The target is an NADPH-dependent FMN reductase from Hyphomicrobium. Its binding site is formed by the end of an early helix, the loop that follows, and a helix near the C-terminus.

Target sequence: MPTMVKINGSPTQPSKTGILVNAIGDAVARKMPIKSETIALSEVAPEIMCGLTRPDVTEAGEQLLQLVERADLLVIGTPVYRAAYTGVLKHFFDLVDRDAMRNRKSILCATGGSSMHALVIEHQLRPLMGFFAVQTVTTGLYGLSEDFADGVVASPSLKDRIERAASEAVDILASSFVRRPQLVQ

Starting minibinder, 68 residues: GAEERRRENRSMAIFVQNALLEAPGITPEEAREYIDESLENARENIGTDGLPEMARALEEFYEREFLQ

Predicted structure:
């Protein structure tokens, strides 16, 4: 069964980024059989940030890096801080092996206070995934503060985009499964 | 609601059948395991509305495609 890892790049809890990442993951899990794990960087930052290089992270930090490296689908979310994705998210991916995620799949999302920051997905997150040779679904998801209420995604238009992105991910994951059972005996 | 979950479980049953038909060289044992895991995954992520119907559809599919 394929695995999905949801990465909440917010340095704080609770976060709208976490709400959005979870809503995306739930939409995928309603459309295909998939095992889901969540990494909230605010909760695990000490396990990762203690190491400038990978050998210096904790044993728990090493396991989180391996979890991401073996995921079939990554759901990656960040708040926009200083016009960019968060430093904790960047540091996490600085430690991921260059070749471990080749041809894996991702859905990208961000949250912010201004629609002008939606371009963080296209200008920063998508090029980062491009470095790892990760295939990113076309539909990116940007949540404004007004799109959330009572701890959930409340905006009908954002909900519709979430369903679209989830369907795109299911389609590219289903294509990958046709090839996996026959590779190398 | 319950009707939506029944529809989601019906769609999941179709997805699982198509995935198994498109999996070249899959063994009956691998197909059995994938069906069992998919039913548990649907219970966790969708719920039990329509799950008995999904289970029956997948058992009939398995008997037809992998036990003949």
């Amino acid at each position: 069964m394929p695995t999905m890892v949801k990465i909440n790049g917010s340095p704080t809890q609770p976060s709208k980024t976490g709400i959005l990442v979870n809503a995306i993951g739930d939409a995928v899990a309603r459309k295909m059989p998939i095992k889901s794990e969540t990494i909230a960087l605010s909760e695990v930052a000490p396990e990762i940030m203690c190491g400038l290089t990978r050998p210096d992270v904790t044993e728990a930090g090493e396991q989180l890096l391996q979890l991401v490296e073996r995921a079939d689908l990554l759901v990656i979310g960040t708040p926009v801080y200083r016009a960019a994705y968060t430093g904790v998210l960047k540091h996490f991916f600085d430690l991921v092996d260059r070749d471990a995620m080749r041809n894996r799949k991702s859905i990208l999302c961000a949250t912010g206070g201004s629609s002008m920051h939606a371009l963080v997905i296209e200008h920063q997150l998508r090029p980062l995934m491009g470095f790892f040779a990760v295939q990113t679904v076309t539909t990116g998801l940007y949540g404004l503060s007004e799109d959330f209420a009572d701890g959930v995604v409340a905006s009908p238009s954002l909900k519709d985009r979430i369903e679209r992105a989830a369907s795109e991910a299911v389609d590219i994951l289903a294509s990958s499964f046709v090839r996996r059972p026959q590779l190398v005996q | 609601g319950a009707e939506e979950r029944r529809r989601e479980n019906r769609s999941m049953a179709i997805f699982v059948q198509n995935a198994l038909l498109e999996a070249p060289g899959i063994t009956p044992e691998e197909a059995r395991e994938y069906i069992d895991e998919s039913l548990e995954n649907a219970r966790e992520n969708i719920g039990t509305d329509g799950l008995p119907e999904m289970a029956r559809a997948l058992e009939e599919f398995y008997e037809r495609e992998f036990l003949q």

The binder begins with two helices resting against the target's A29 to I34 stretch, and also reaches target M1, V170 and A174. Every structure and binding outcome here is a computer prediction, with nothing measured in the lab.

Q: If I introduce E37->I, does predicted binding go down?

A: Yes, it drops sharply. E37, on the binder's second helix, only grazes target M1 and K35, yet with isoleucine the binder has no reliable placement. Losing a negative charge near K35 might matter, but such faint contacts explain little.

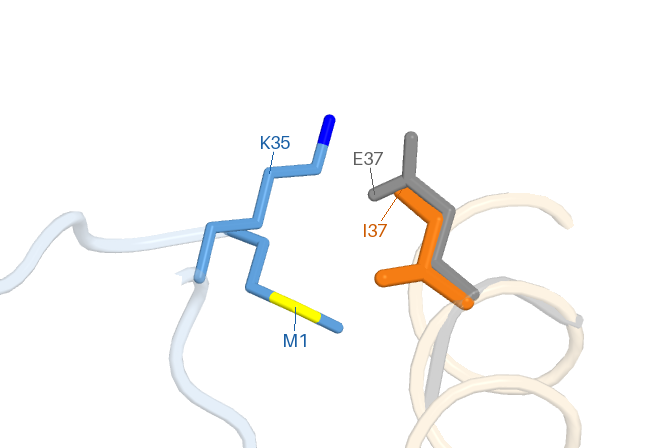
E37->I overlaid on the earlier pose near target M1 and K35, with the old side chain gray, the new one orange and target residues blue. Dashes in these pictures mark polar contacts in a single prediction; a bond that most other predictions lack is treated as absent in the text.

Q: Verdict on G25->E/E37->N/N45->L?

A: Strongly detrimental, as modelled. In the starting binder, loop residue G25 has no lasting contact, E37 is peripheral, and N45 rests against target A29. The new design finds no convincing pose, and the three changes cannot be judged separately.

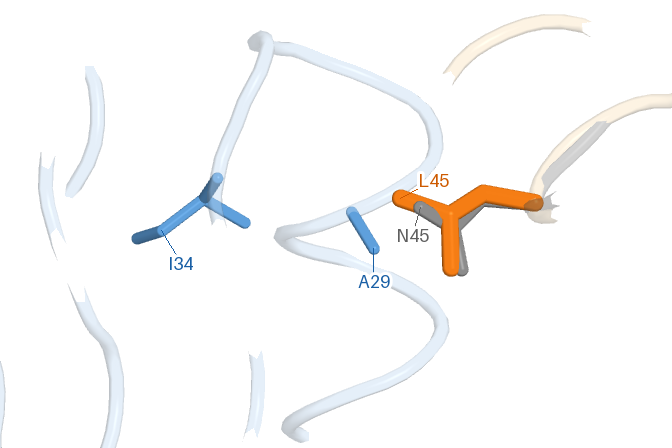
N45->L overlaid on the earlier pose, with target A29 and I34.

Q: Is the N41->H design likely to gain or lose affinity?

A: It is predicted to gain a great deal. On the second helix, N41 lies against target M1 and P33 and hydrogen bonds to the backbone of I34. Histidine keeps that bond, adds bonds to the backbone of A29 and M32, and packs against A29, P33 and I34. Its ring offers both polar nitrogens and a flat face, which probably suits the backbone exposed where the target's helix ends. H41 is carried forward.

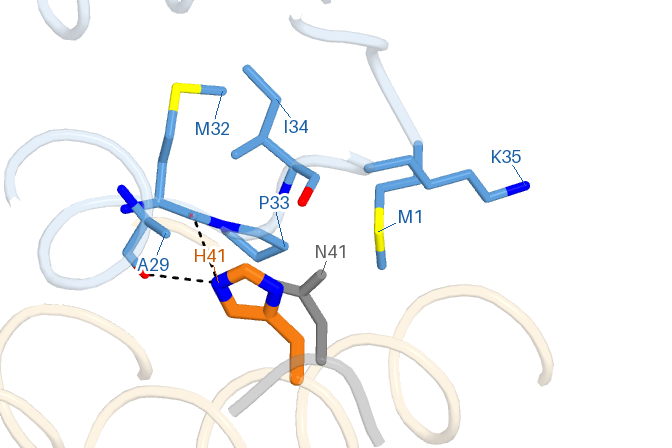
N41->H with target M1, A29, M32, P33 and I34.

Q: Is E8->V/F15->Y/Y34->F expected to bind less well than the best design so far?

A: Yes, much weaker binding is predicted, with no dependable pose. Valine cannot keep binder E8's salt bridge to target R30. Tyrosine adds a hydroxyl where F15 meets the hydrophobic target residues M32, P33, V170, A174 and F177. Either could hurt, and although binder Y34 only brushes P33, its change cannot be ruled out.

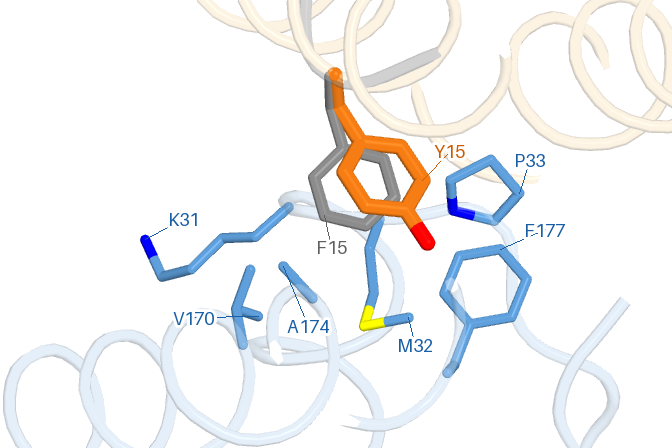
F15->Y overlaid on the earlier pose, with target M32, P33, V170, A174 and F177.

Q: In terms of binding, is P24->L an improvement or a regression?

A: A large predicted regression. P24 sits in the loop between the binder's first two helices and just skims target V178. With leucine, the binder no longer docks convincingly, which that marginal contact does not explain.

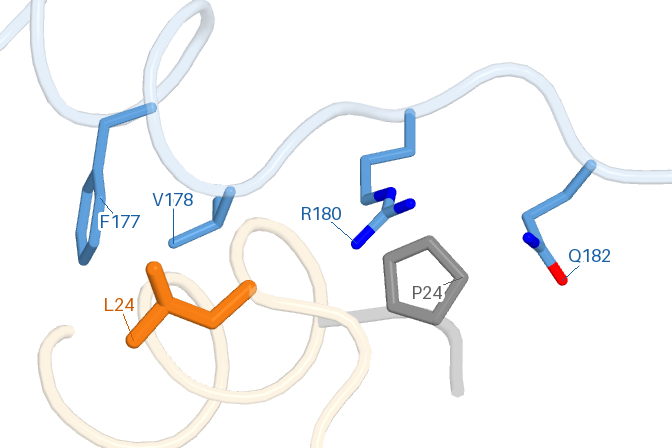
P24->L overlaid on the earlier pose, with target F177, V178 and R180.

Q: Is P24->R/E37->D/I46->W a gain, a loss or neutral for binding?

A: A heavy computed loss, leaving the pose uncertain. Binder P24 and E37 hardly reach the target, while I46 on the second helix packs against target R30. Tryptophan may be too bulky there, but this design does not isolate it.

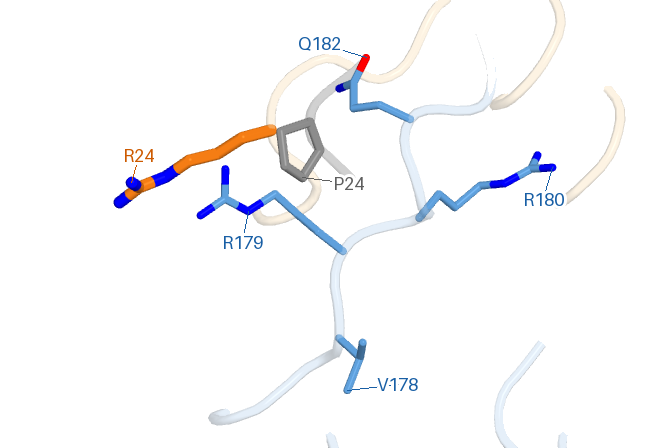
P24->R with target V178, R179, R180 and Q182.

Q: So if I introduce P24->S, does predicted binding go down?

A: Yes, it falls steeply. Proline's light touch on target V178 gives way to a binder with no trustworthy placement. Small, polar serine fares as poorly as leucine, so bulk alone seems an unlikely cause.

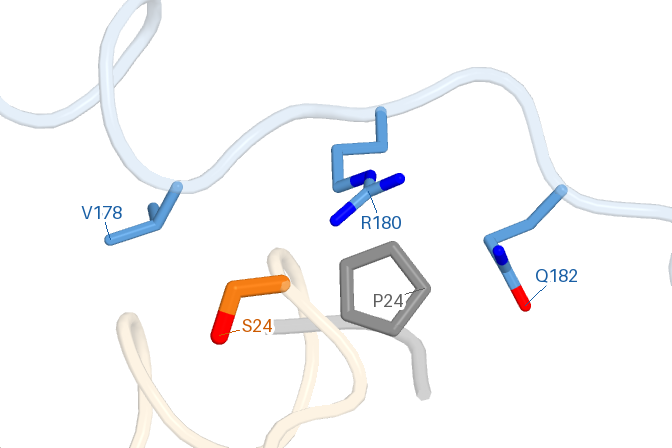
P24->S overlaid on the earlier pose, with target V178, R180 and Q182.

Q: Verdict on M12->V?

A: Detrimental in the prediction. M12, on the binder's first helix, lies across target K31, M32 and P33. Valine keeps K31 and P33 but loses M32, probably because the short, branched side chain lacks methionine's reach. A new contact between binder Y34 and target M1 does not make up the difference.

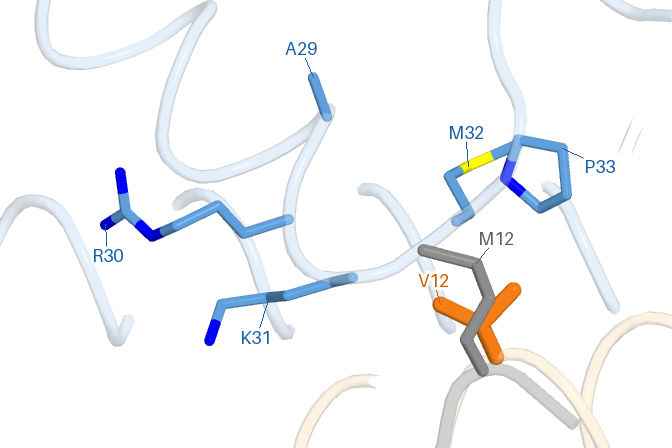
M12->V with target K31, M32 and P33.

Q: Is S11->N/E22->Q/R32->Q likely to gain or lose affinity?

A: It is expected to gain. Binder positions 11 and 32 make no persistent target contact before or after. Position 22, on the first helix, rests on target V178 either way, and binder F15 loses its contact with A174. Neutral glutamine may sit more comfortably than glutamate beside a valine, but the contacts do not explain the gain or single out a change. All three are carried forward with H41.

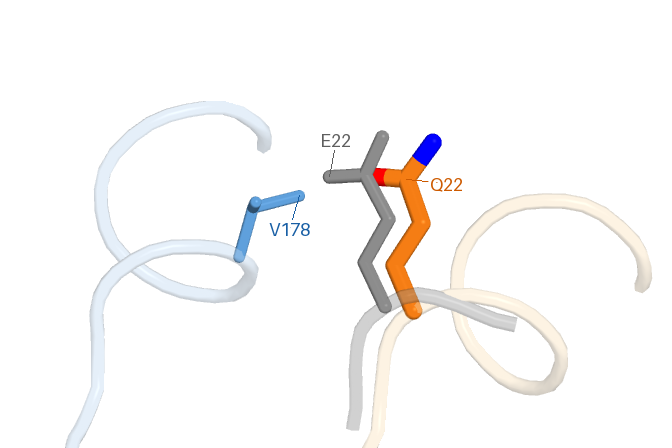
E22->Q with target V178.

Q: Would P24->N be expected to bind less well than the best design so far?

A: Yes, far weaker binding is predicted. Binder P24 now has no regular contact with the target, yet asparagine leaves the complex without a credible pose. The interface offers no explanation.

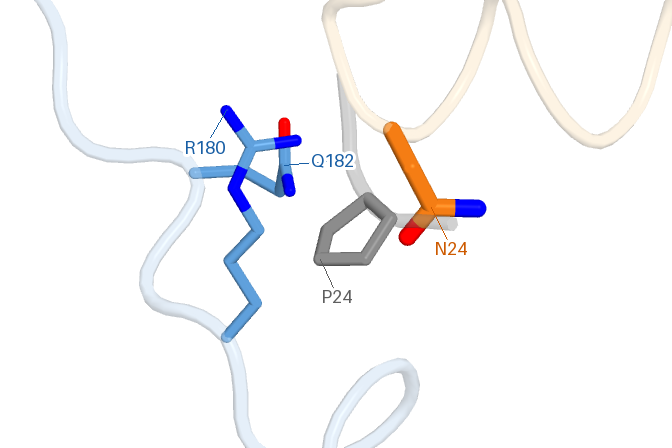
P24->N overlaid on the earlier pose, with target R180 and Q182.

Q: Is M12->Q/F15->M/A23->N an improvement or a regression in binding?

A: A severe regression, as computed, with no settled placement. Binder M12 spans target R30 to P33, F15 covers M32, P33 and V170, and loop residue A23 has no steady partner. Making one hydrophobic contact polar while removing the aromatic ring from its neighbour plausibly weakens the patch, though each change's share is unknown.

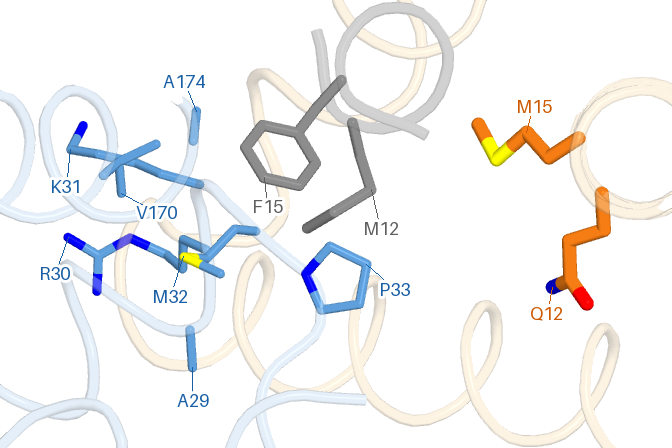
M12->Q/F15->M overlaid on the earlier pose, with target R30, K31, M32, P33 and V170.

Q: Gain, loss or neutral: which label fits F15->E?

A: A predicted loss. Phenylalanine's packing against target M32, P33 and V170 is replaced by glancing contacts with K31 and V170. The binder shifts, bringing its Y34 against target M1. A charged carboxylate is probably a poor match for this greasy surface.

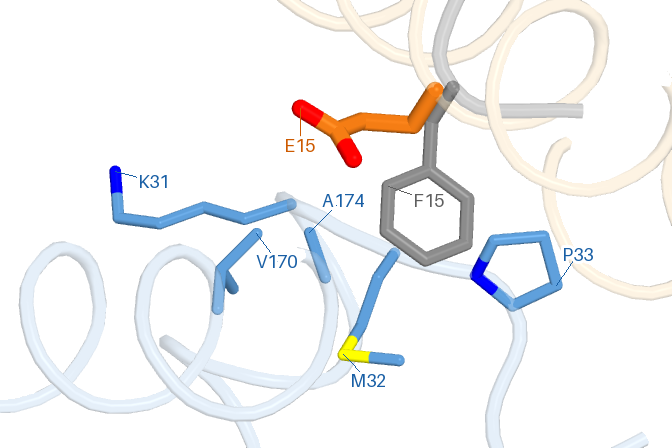
F15->E with target K31, M32, P33 and V170.

Q: If I introduce A23->I, does predicted binding go down?

A: No, it holds steady. Where alanine makes no lasting contact, isoleucine reaches from the binder's loop to target R180, P181 and L183, and binder F15 regains A174. The target's tail may be too flexible for packing there to count for much. The change is not kept.

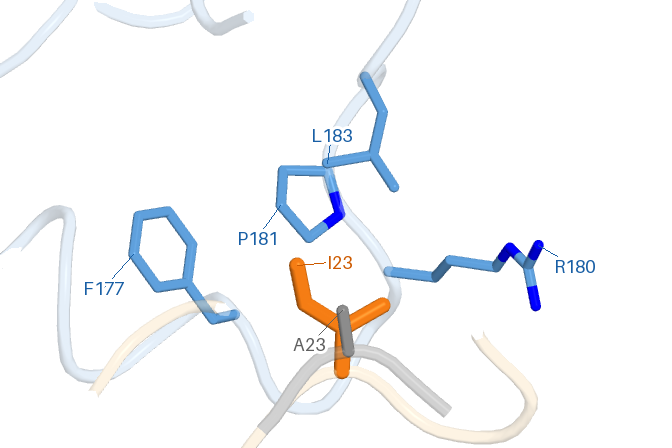
A23->I with target R180, P181 and L183.

Q: Verdict on P24->R alone?

A: Neutral, as modelled, so proline stays. Arginine brushes target R180, where proline has no consistent contact. Its tolerance argues against the loop strictly needing proline, and leaves the leucine, serine and asparagine results unexplained. It also points toward E37->D or I46->W in the earlier triple change, though that design had a different background.

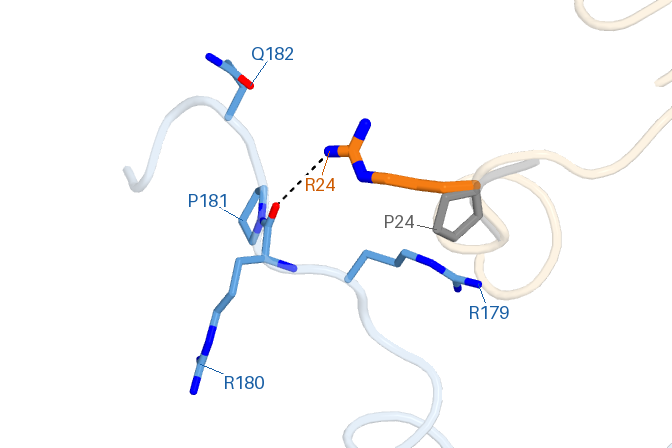
P24->R with target R179, R180, P181 and Q182.

Q: Is the I46->E design likely to gain or lose affinity?

A: It is predicted to lose a lot. Binder I46 lies against target R30, but glutamate forms no stable contact despite its opposite charge. This suggests that position 46 uses the arginine as a packing surface. Elsewhere, binder E8 comes close to the like-charged target E163, N45 trades packing on A29 for a hydrogen bond to its backbone, and F15 picks up A174.

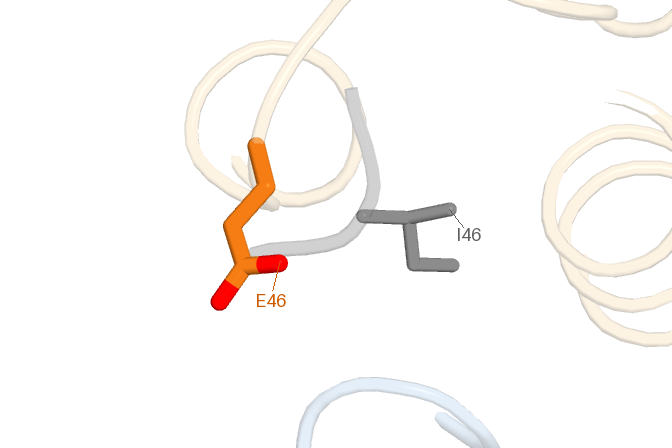
I46->E with the old binder overlaid on the new pose, and no target residue near enough to draw.

Q: Is E8->K predicted to bind less well than the best design so far?

A: Yes, much weaker binding is expected. E8, on the binder's first helix, packs against target R30 and forms a salt bridge with it. Lysine puts a positive charge beside that arginine instead, and binder M12 loses its own contact with R30. Turning attraction into repulsion is the likely cause.

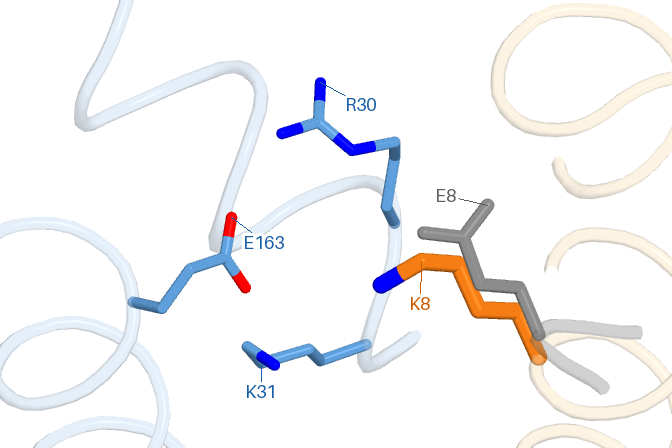
E8->K with target R30, K31 and E163.

The best design overall carries S11->N/E22->Q/R32->Q/N41->H. It has a confidently modelled interface and is predicted to bind far better than the start.

Final sequence: GAEERRRENRNMAIFVQNALLQAPGITPEEAQEYIDESLEHARENIGTDGLPEMARALEEFYEREFLQ

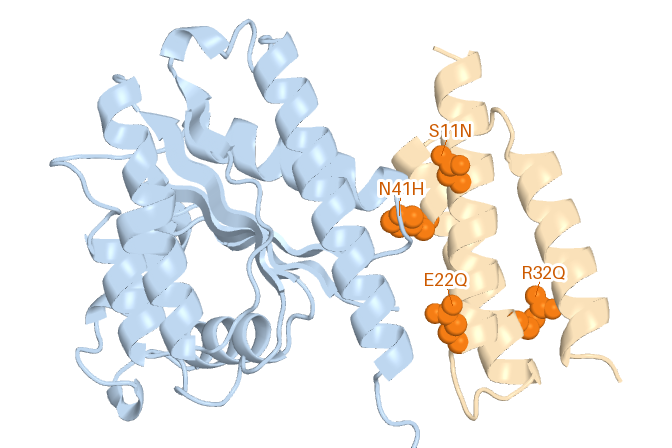
The final complex, with the target pale blue, the binder pale orange and side chains that differ from the start as orange spheres.

The predictions favor a binder that grips the target's A29 to I34 stretch. The clearest gain comes from histidine at binder position 41, which hydrogen bonds to the backbone there. Next to it, they favor a long hydrophobic M12 and an aromatic F15 over target M32 and P33, with F15 extending to V170. Target R30 is best met by an acidic E8 and a nonpolar I46. Binder V16 and S38 add packing against target P33, N45 against A29, A19 against F177, and Q22 against V178.

They disfavor a positive charge at binder position 8, shortening 12 to valine, glutamate at 15 or 46, and isoleucine at 37. The loop offers no predicted reward in these designs: extra packing from position 23 leaves binding unchanged, and of the replacements tried for P24, only arginine is tolerated.